Q: The target is a DUF3887 domain-containing protein from Eubacteriales, possibly just one domain of it: MNVPINSKEFTDFISDNNLFQLTQEKLTTCLKNWWTHDKAAFLEDMNADLETVLKKYNFENDGVSFSKSYSYDPPMDYISVWIHIFDEENNYICEYTAFYDLELQIFDDKIK

The starting binder is a nanobody of 124 residues: QVQLQQSGGGLVQAGGSLRLSCAASGRTSSTHAMGWFRQAPGKEREFVGGILLFSGITTYADSVRGRFTISRDDAKATVYLQMNSLKPEDTAVYYCATTLYFGTISGESSYDIWGQGTQVTVSS

Predicted starting complex, target first:
């Protein structure tokens, strides 16, 4: 039985397309927009202001997934990339996930 | 159910500006993205731009990048399309649309609910 995934090709795809860098940029935009539109919620959830989060928090590239969703007809293929966010003391704060189509255009994201 | 009411549009000279509005009503908590599309006479409907409703991240078609800007007012559940430096080729009926499910931001089949359409005419 062959799993239809080549580990080197998967790793090369991630690096060749700069998926983590792309997603770090999306996360930065998300955080800036969040601060602008709901500062109180940002402070409550992130435990610091935007400047502290951007300059002092740790954003760790954590994973990439290729997915096929059968909730649609035809089924939808997409790519998920997620980043873990830790504060200055390395306490886990949250996870940002961006969802891309196969042309690497973002179509959804979330923070959890 | 979600409903979309469009406003704005009209006639403007080339180089001018217009702002379109798309107001959502009903159960909007389940929507993920808002998109703008346009259709010129005799042409297929094409993607103009979209916004992710959680993060506010925007995406634009190449033909409008730098001239059009999508923004939102969460208190009014309204998304805007600011169109600057308008050209005669921007003449079209403009539609806003929203998703209830996953789908590509630029693919019209990803959008479940559509506004009624707004005519924009750019004279030379």
């Amino acid at each position: 039985m062959n799993v239809p995934i080549n580990s080197k090709e998967f790793t090369d795809f991630i690096s060749d397309n700069n998926l983590f860098q792309l997603t770090q940029e999306k996360l930065t935009t998300c955080l800036k927009n969040w601060w602008t539109h709901d500062k109180a919620a940002f402070l409550e959830d992130m435990n610091a202001d935007l400047e502290t989060v951007l300059k002092k928090y740790n954003f760790e590239n954590d994973g990439v997934s290729f997915s096929k969703s059968y909730s649609y007809d035809p089924p939808m293929d997409y790519i998920s990339v997620w980043i873990h966010i830790f504060d200055e003391e390395n306490n886990y704060i949250c996870e940002y996930t961006a969802f891309y189509d196969l042309e690497l255009q973002i179509f959804d994201d979330k923070i959890k | 159910q979600v409903q979309l009411q469009q406003s704005g549009g009209g006639l403007v000279q080339a180089g001018g500006s217009l702002r379109l509005s798309c107001a959502a009503s009903g159960r909007t908590s389940s929507t993920h993205a808002m998109g703008w599309f346009r259709q010129a006479p005799g042409k297929e409907r094409e993607f103009v731009g979209g916004i992710l409703l959680f993060s506010g991240i925007t995406t634009y078609a190449d033909s409008v990048r730098g001239r059009f800007t999508i923004s939102r007012d969460d208190a009014k559940a309204t998304v805007y399309l600011q169109m600057n430096s308008l050209k005669p080729e921007d003449t079209a009926v403009y539609y806003c649309a929203t998703t209830l499910y996953f789908g590509t931001i630029s693919g019209e089949s990803s959008y479940d609910i559509w506004g009624q359409g707004t005519q924009v005419t750019v004279s030379s």

How does it sit?

A: All structures here, and all changes in binding, come from computation rather than measurement. Numbering is sequential along each chain, not by an antibody scheme.

The binder's CDR2 loop lies across the target's helical residues Lys26, Thr29, Cys30 and Asn33, and along the stretch from Gln105 to Ile111. From CDR3, Phe102 rests against the target's Tyr72, Phe99, Phe107 and Asp108, while Thr104 touches its Asp101. From CDR1, His32 hydrogen-bonds to the target's Asp108. This design is the first incumbent, the best so far, which each variant is built on and compared with.

Q: What does Gly56Arg/Thr104Lys do to the binder?

A: The pair is predicted to be beneficial, and the variant becomes the incumbent. In CDR2, Arg56 keeps glycine's backbone hydrogen bond to the target's Asn33, packs against Asn33 and His37, and hydrogen-bonds to His37. In CDR3, Lys104 still touches the target's Asp101 and adds a salt bridge to Glu103, a natural match for that acidic patch. Elsewhere, the binder's Thr59 takes over from Ser106 in hydrogen-bonding to the target's Gln105, and Phe54 loses touch with the target's Asp109. Either edit, or both, could explain the gain.

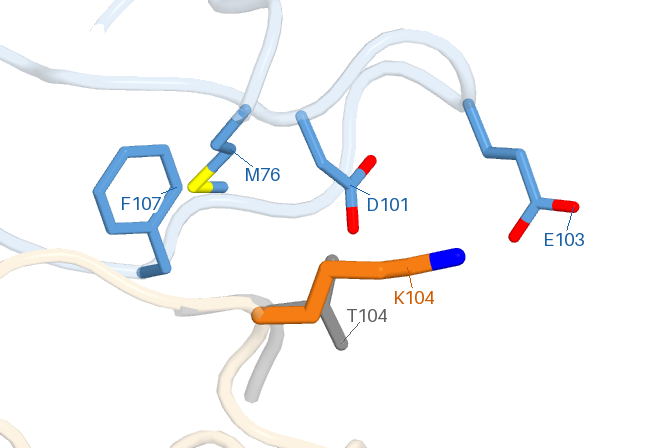
Thr104Lys near the target's Met76, Asp101, Glu103 and Phe107, with the old side chain gray, the new one orange and target residues blue. Here and below, any dashes link polar atoms that lie close in one sampled model; the description keeps to bonds found in a majority of the models.

Q: What about His32Phe, in CDR1?

A: It is predicted to diminish binding. Histidine packs against the target's Asp108 and hydrogen-bonds to it, whereas phenylalanine only grazes it. A nonpolar ring is probably a poor partner for that carboxylate.

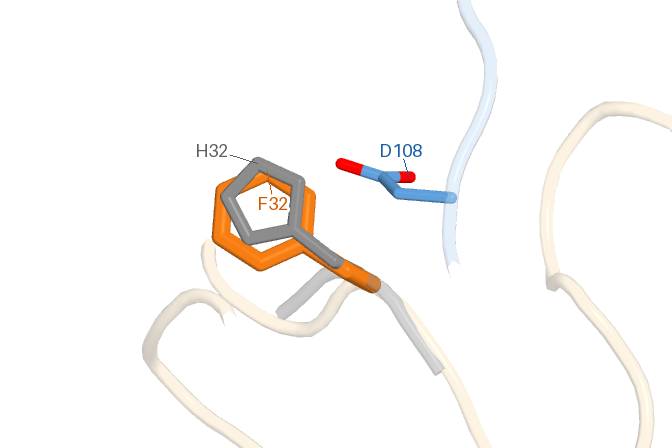
His32Phe beside the target's Asp108.

Q: How does Gly103Val, in CDR3, fare?

A: The predicted effect is strongly negative. Glycine only brushes the target's Tyr72, Met76 and Phe107. Valine packs against Met76, but the binder's neighbouring Phe102 loses its packing with the target's Tyr72 and Tyr78, and Thr59 no longer packs against Gln105. The added bulk may unsettle the loop.

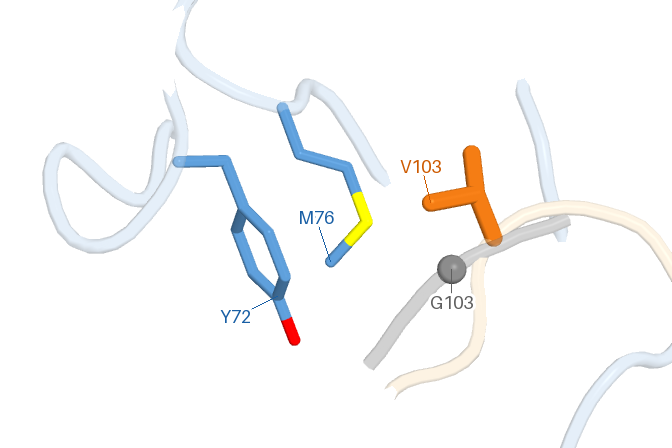
Gly103Val with the target's Tyr72 and Met76.

Q: And Ile57Tyr, in CDR2?

A: It is predicted to be highly deleterious. Isoleucine nestles among the target's Lys26, Thr29 and Ile106. With tyrosine, the binder cannot be placed reliably, so there are no new contacts to read. The ring may simply be too large for the space.

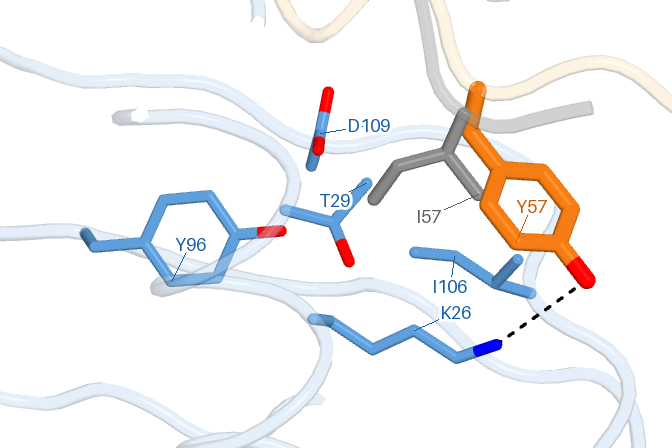
Ile57Tyr among the target's Lys26, Thr29, Tyr96, Ile106 and Asp109.

Q: What happens with Ile57Ser/Gly103Met?

A: Together they are predicted to diminish binding sharply, and no trustworthy pose emerges. Serine could remove isoleucine's nonpolar packing against the target's Lys26, Thr29 and Ile106, while methionine adds bulk where glycine makes only light contact. Their shares of the loss cannot be separated.

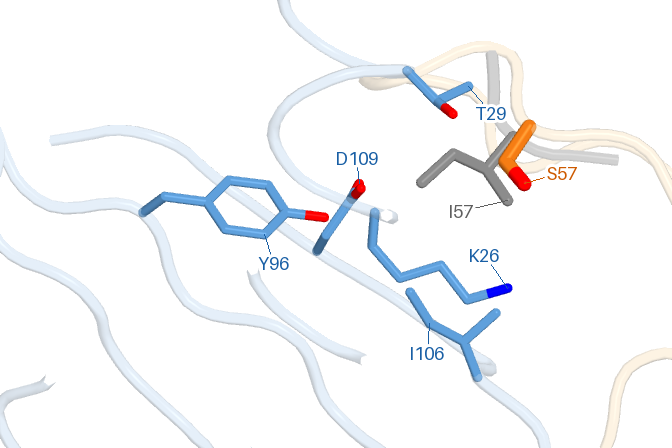
Ile57Ser with the target's Lys26, Thr29, Tyr96, Ile106 and Asp109.

Q: And Gly103Leu/Lys104Thr?

A: The predicted effect is strongly negative, with the binder's position left uncertain. Threonine cannot form lysine's salt bridge to the target's Glu103. However, the starting design has a defined pose with Thr104, and valine alone at 103 is costly in the predictions, so leucine is the likelier cause, though it is not isolated.

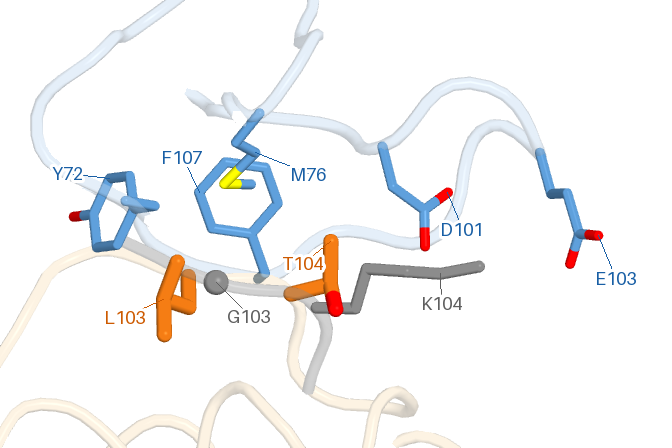
Gly103Leu/Lys104Thr near the target's Tyr72, Met76, Asp101, Glu103 and Phe107.

Q: What does Phe54Met do in CDR2?

A: It is predicted to boost binding, and this variant takes over as the incumbent, keeping Arg56 and Lys104. In the design it replaces, Phe54 lies against the target's Cys30, Trp34 and Ile111. Methionine keeps Cys30 and exchanges the others for Asp109 and Lys110. A flexible nonpolar chain may follow this strand better than a rigid ring. The contacts alone do not settle it, since the binder's Thr59 and Ile105 also lose packing against the target's Gln105 and Phe107, respectively.

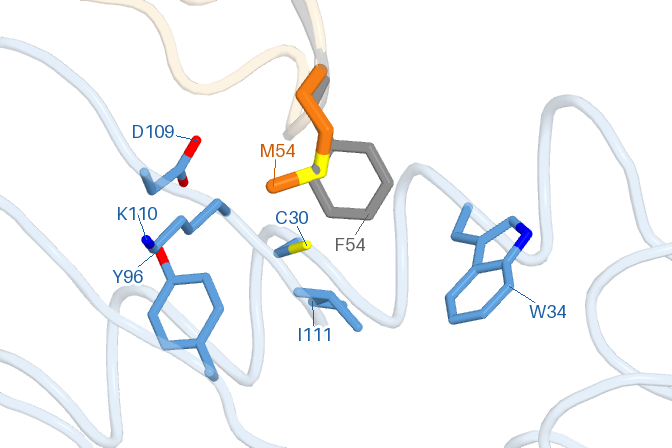
Phe54Met among the target's Cys30, Trp34, Tyr96, Asp109, Lys110 and Ile111.

Q: How about His32Arg?

A: The edit is predicted to be neutral, so His32 stays. In this incumbent, histidine simply packs against the target's Asp108. Arginine forms a salt bridge with it and a hydrogen bond to the backbone of Asp109. The cost of desolvating and ordering a long charged side chain may cancel those gains.

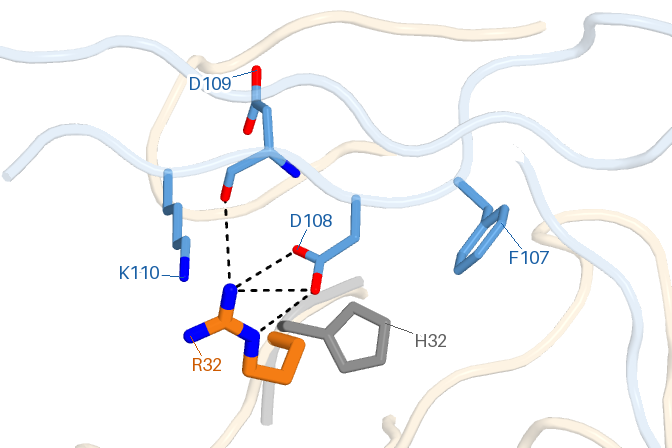
His32Arg near the target's Phe107, Asp108, Asp109 and Lys110.

Q: What comes of Thr59Trp, in CDR2?

A: It is predicted to be severely deleterious. Tryptophan hydrogen-bonds to the target's Gln105, as threonine does, and adds packing against Ile106, but the binder's Lys104 loses contact with the target's Asp101. The large ring may shift the binder, although these changes hardly explain the size of the drop.

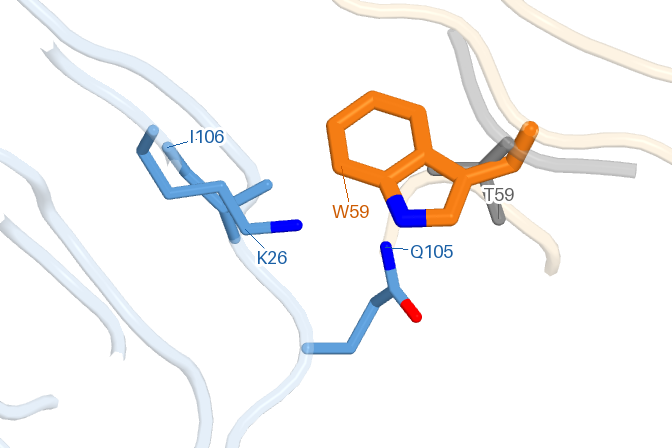
Thr59Trp beside the target's Lys26, Gln105 and Ile106.

Q: And Thr59Ser?

A: Predicted binding is essentially unchanged, and the incumbent keeps Thr59. Serine makes the same hydrogen bond to the target's Gln105, suggesting that a small hydroxyl side chain suffices and threonine's methyl group adds little.

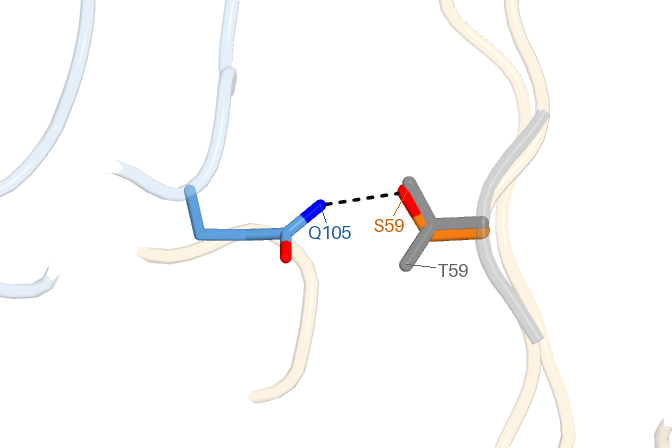
Thr59Ser beside the target's Gln105.

Q: What is the result of Leu52Ile/Lys104Arg?

A: The combination is predicted to diminish binding greatly, and it yields no dependable pose. In the incumbent, Leu52 of CDR2 lies on the target's Ile106, Phe107 and Asp108, while Lys104 touches Asp101 and pairs with Glu103. Both edits look conservative, but isoleucine branches closer to the backbone and arginine has a broader tip. Either change of shape could be responsible.

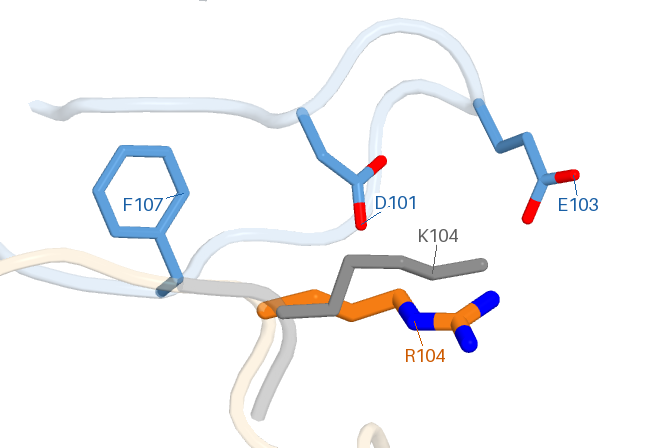
Lys104Arg near the target's Asp101, Glu103 and Phe107, with the variant laid onto the incumbent's pose.

Q: What about Ser55Gln/Thr59Ser, both in CDR2?

A: The predicted effect is heavily negative, and the binder's placement is unresolved. Ser55 normally packs against the target's Cys30, hydrogen-bonds to Asp109 and bonds through its backbone to Asn33. Because Thr59Ser alone is predicted to be neutral and preserves the bond to Gln105, suspicion falls on glutamine, which may be too long for serine's niche.

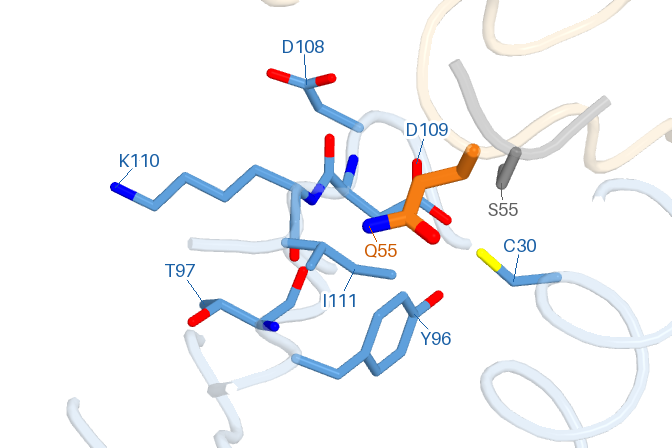
Ser55Gln among the target's Cys30, Tyr96, Thr97 and Asp108 through Ile111, with the variant laid onto the incumbent's pose.

Q: How does Gly103Glu do?

A: It is predicted to be strongly deleterious. Where glycine skims the target's Met76 and Phe107, glutamate finds no consistent partner. The binder's Tyr101 comes off the target's Tyr72, and Lys104 loses its salt bridge to the target's Glu103. Negative charge may be unwelcome here, but uncharged replacements also fare badly, which points to a need for glycine's small size or backbone freedom.

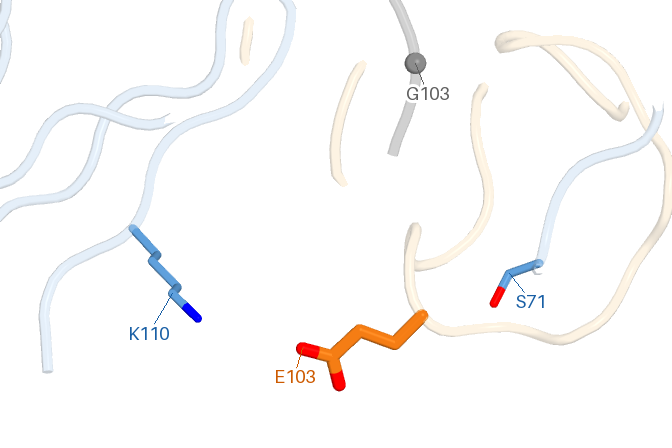
Gly103Glu with the target's Ser71 and Lys110, the incumbent binder laid onto the variant's pose.

Q: And Ile105Leu, in CDR3?

A: The predicted effect is negligible, so Ile105 remains. Isoleucine packs against the target's Gln105, and leucine against Phe107 instead. Nonpolar side chains of this size seem able to swap one contact for the other at little cost.

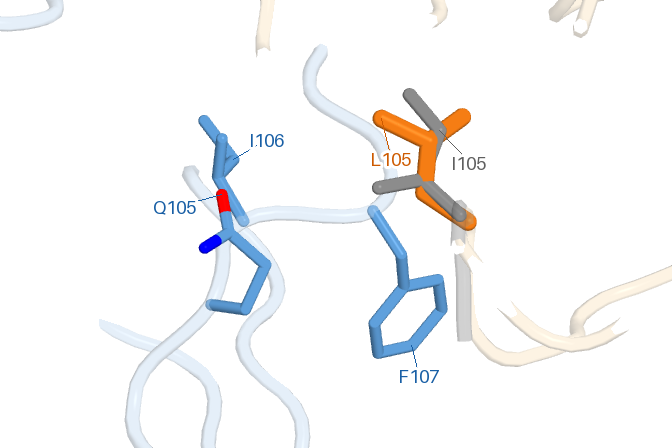
Ile105Leu near the target's Gln105, Ile106 and Phe107.

Q: What does Thr59Ser/Ile105Thr do?

A: This variant is predicted to diminish binding. Thr105 touches the target's Phe107 in place of Gln105, and Ser59 fails to hold the hydrogen bond to Gln105. Since Thr59Ser is tolerated alone, the smaller, more polar residue at 105 probably matters, by itself or together with serine.

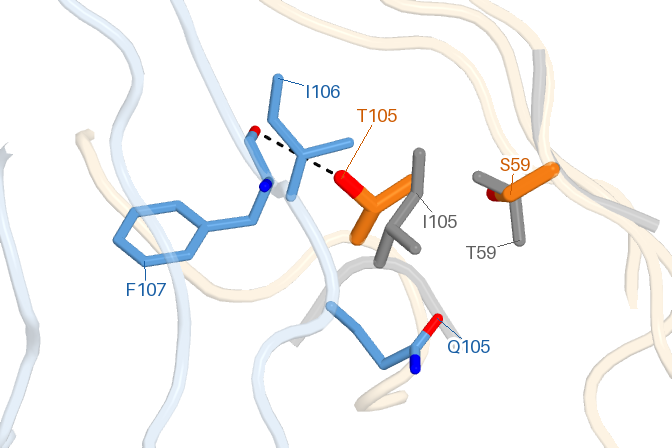
Thr59Ser/Ile105Thr near the target's Gln105, Ile106 and Phe107.

Q: What about Ile57Val?

A: The predicted effect is negative. Valine retains the target's Thr29 and Ile106 but no longer reaches Lys26. The binder's Leu52, Thr59 and Ile105 gain packing against the target's Asp109, Gln105 and Phe107, respectively, which apparently does not compensate. Taken with the tyrosine result, this suggests a space closely matched to isoleucine.

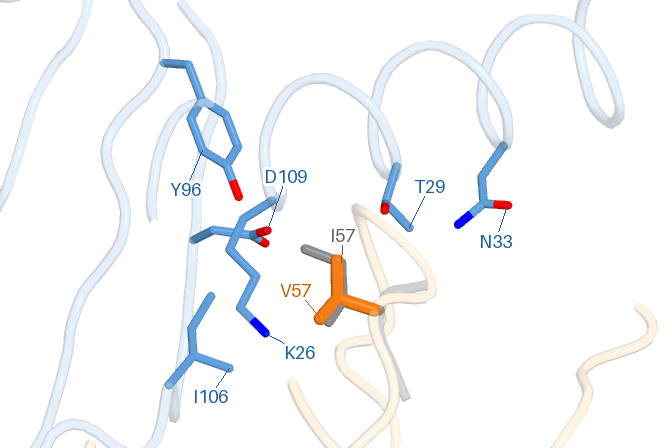
Ile57Val among the target's Lys26, Thr29, Asn33, Tyr96, Ile106 and Asp109.

Q: And Phe102Ile, in CDR3?

A: It is predicted to be deleterious. Phenylalanine lies against the target's Tyr72, Met76, Tyr78, Phe99, Phe107 and Asp108. Isoleucine preserves the backbone hydrogen bond to Tyr72 but packs only against Tyr72 and Phe107. A broad, flat ring probably fills this largely aromatic site better.

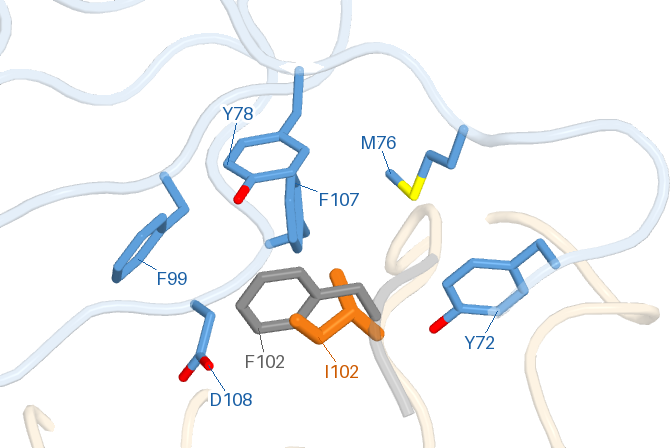
Phe102Ile among the target's Tyr72, Met76, Tyr78, Phe99, Phe107 and Asp108.

Q: Which design is best overall?

A: The one carrying Phe54Met/Gly56Arg/Thr104Lys. It is predicted to bind far better than the starting design, though confidence in its modelled interface is only moderate.

Its sequence is: QVQLQQSGGGLVQAGGSLRLSCAASGRTSSTHAMGWFRQAPGKEREFVGGILLMSRITTYADSVRGRFTISRDDAKATVYLQMNSLKPEDTAVYYCATTLYFGKISGESSYDIWGQGTQVTVSS

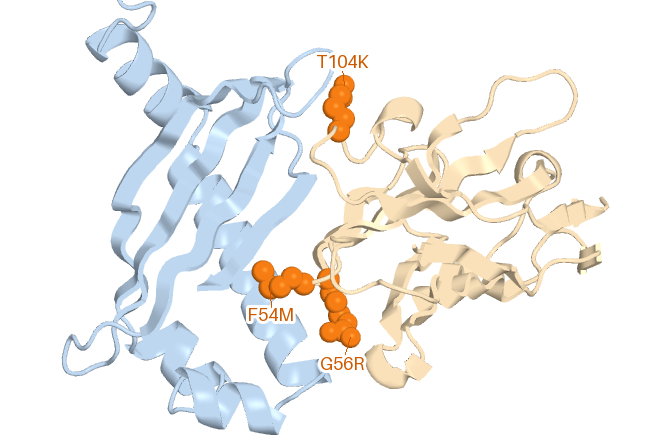
The whole final complex, with the target pale blue, the binder pale orange and the side chains that differ from the start as orange spheres.

Q: What does this target want from a binder?

A: The predictions favor closely fitted nonpolar packing from CDR2 and CDR3. That means aromatic Phe102 in the site around the target's Tyr72, Phe99 and Phe107, Ile57 between its Lys26, Thr29 and Ile106, and flexible Met54 beside its Cys30, Asp109 and Lys110. Leu52, on the target's Ile106 to Asp108, is worth retaining, although it is never changed alone. Binder position 105 accepts isoleucine or leucine.

Around this packing, they favor Arg56 near the target's Asn33 and His37 and Lys104 near its Asp101 and Glu103, with the gain credited to the pair. Histidine or arginine suits binder position 32, facing the target's Asp108. Small residues appear to suit the rest: glycine at 103, serine at 55, and threonine or serine at 59.

They disfavor any of the tested side chains at 103, a larger or smaller residue at 57, tryptophan at 59, phenylalanine at 32 and isoleucine at 102. Glutamine at 55, threonine at 105 and Leu52Ile/Lys104Arg are also suspect, on evidence from paired edits. An added contact is no guarantee of a predicted gain, particularly when neighbouring residues lose theirs.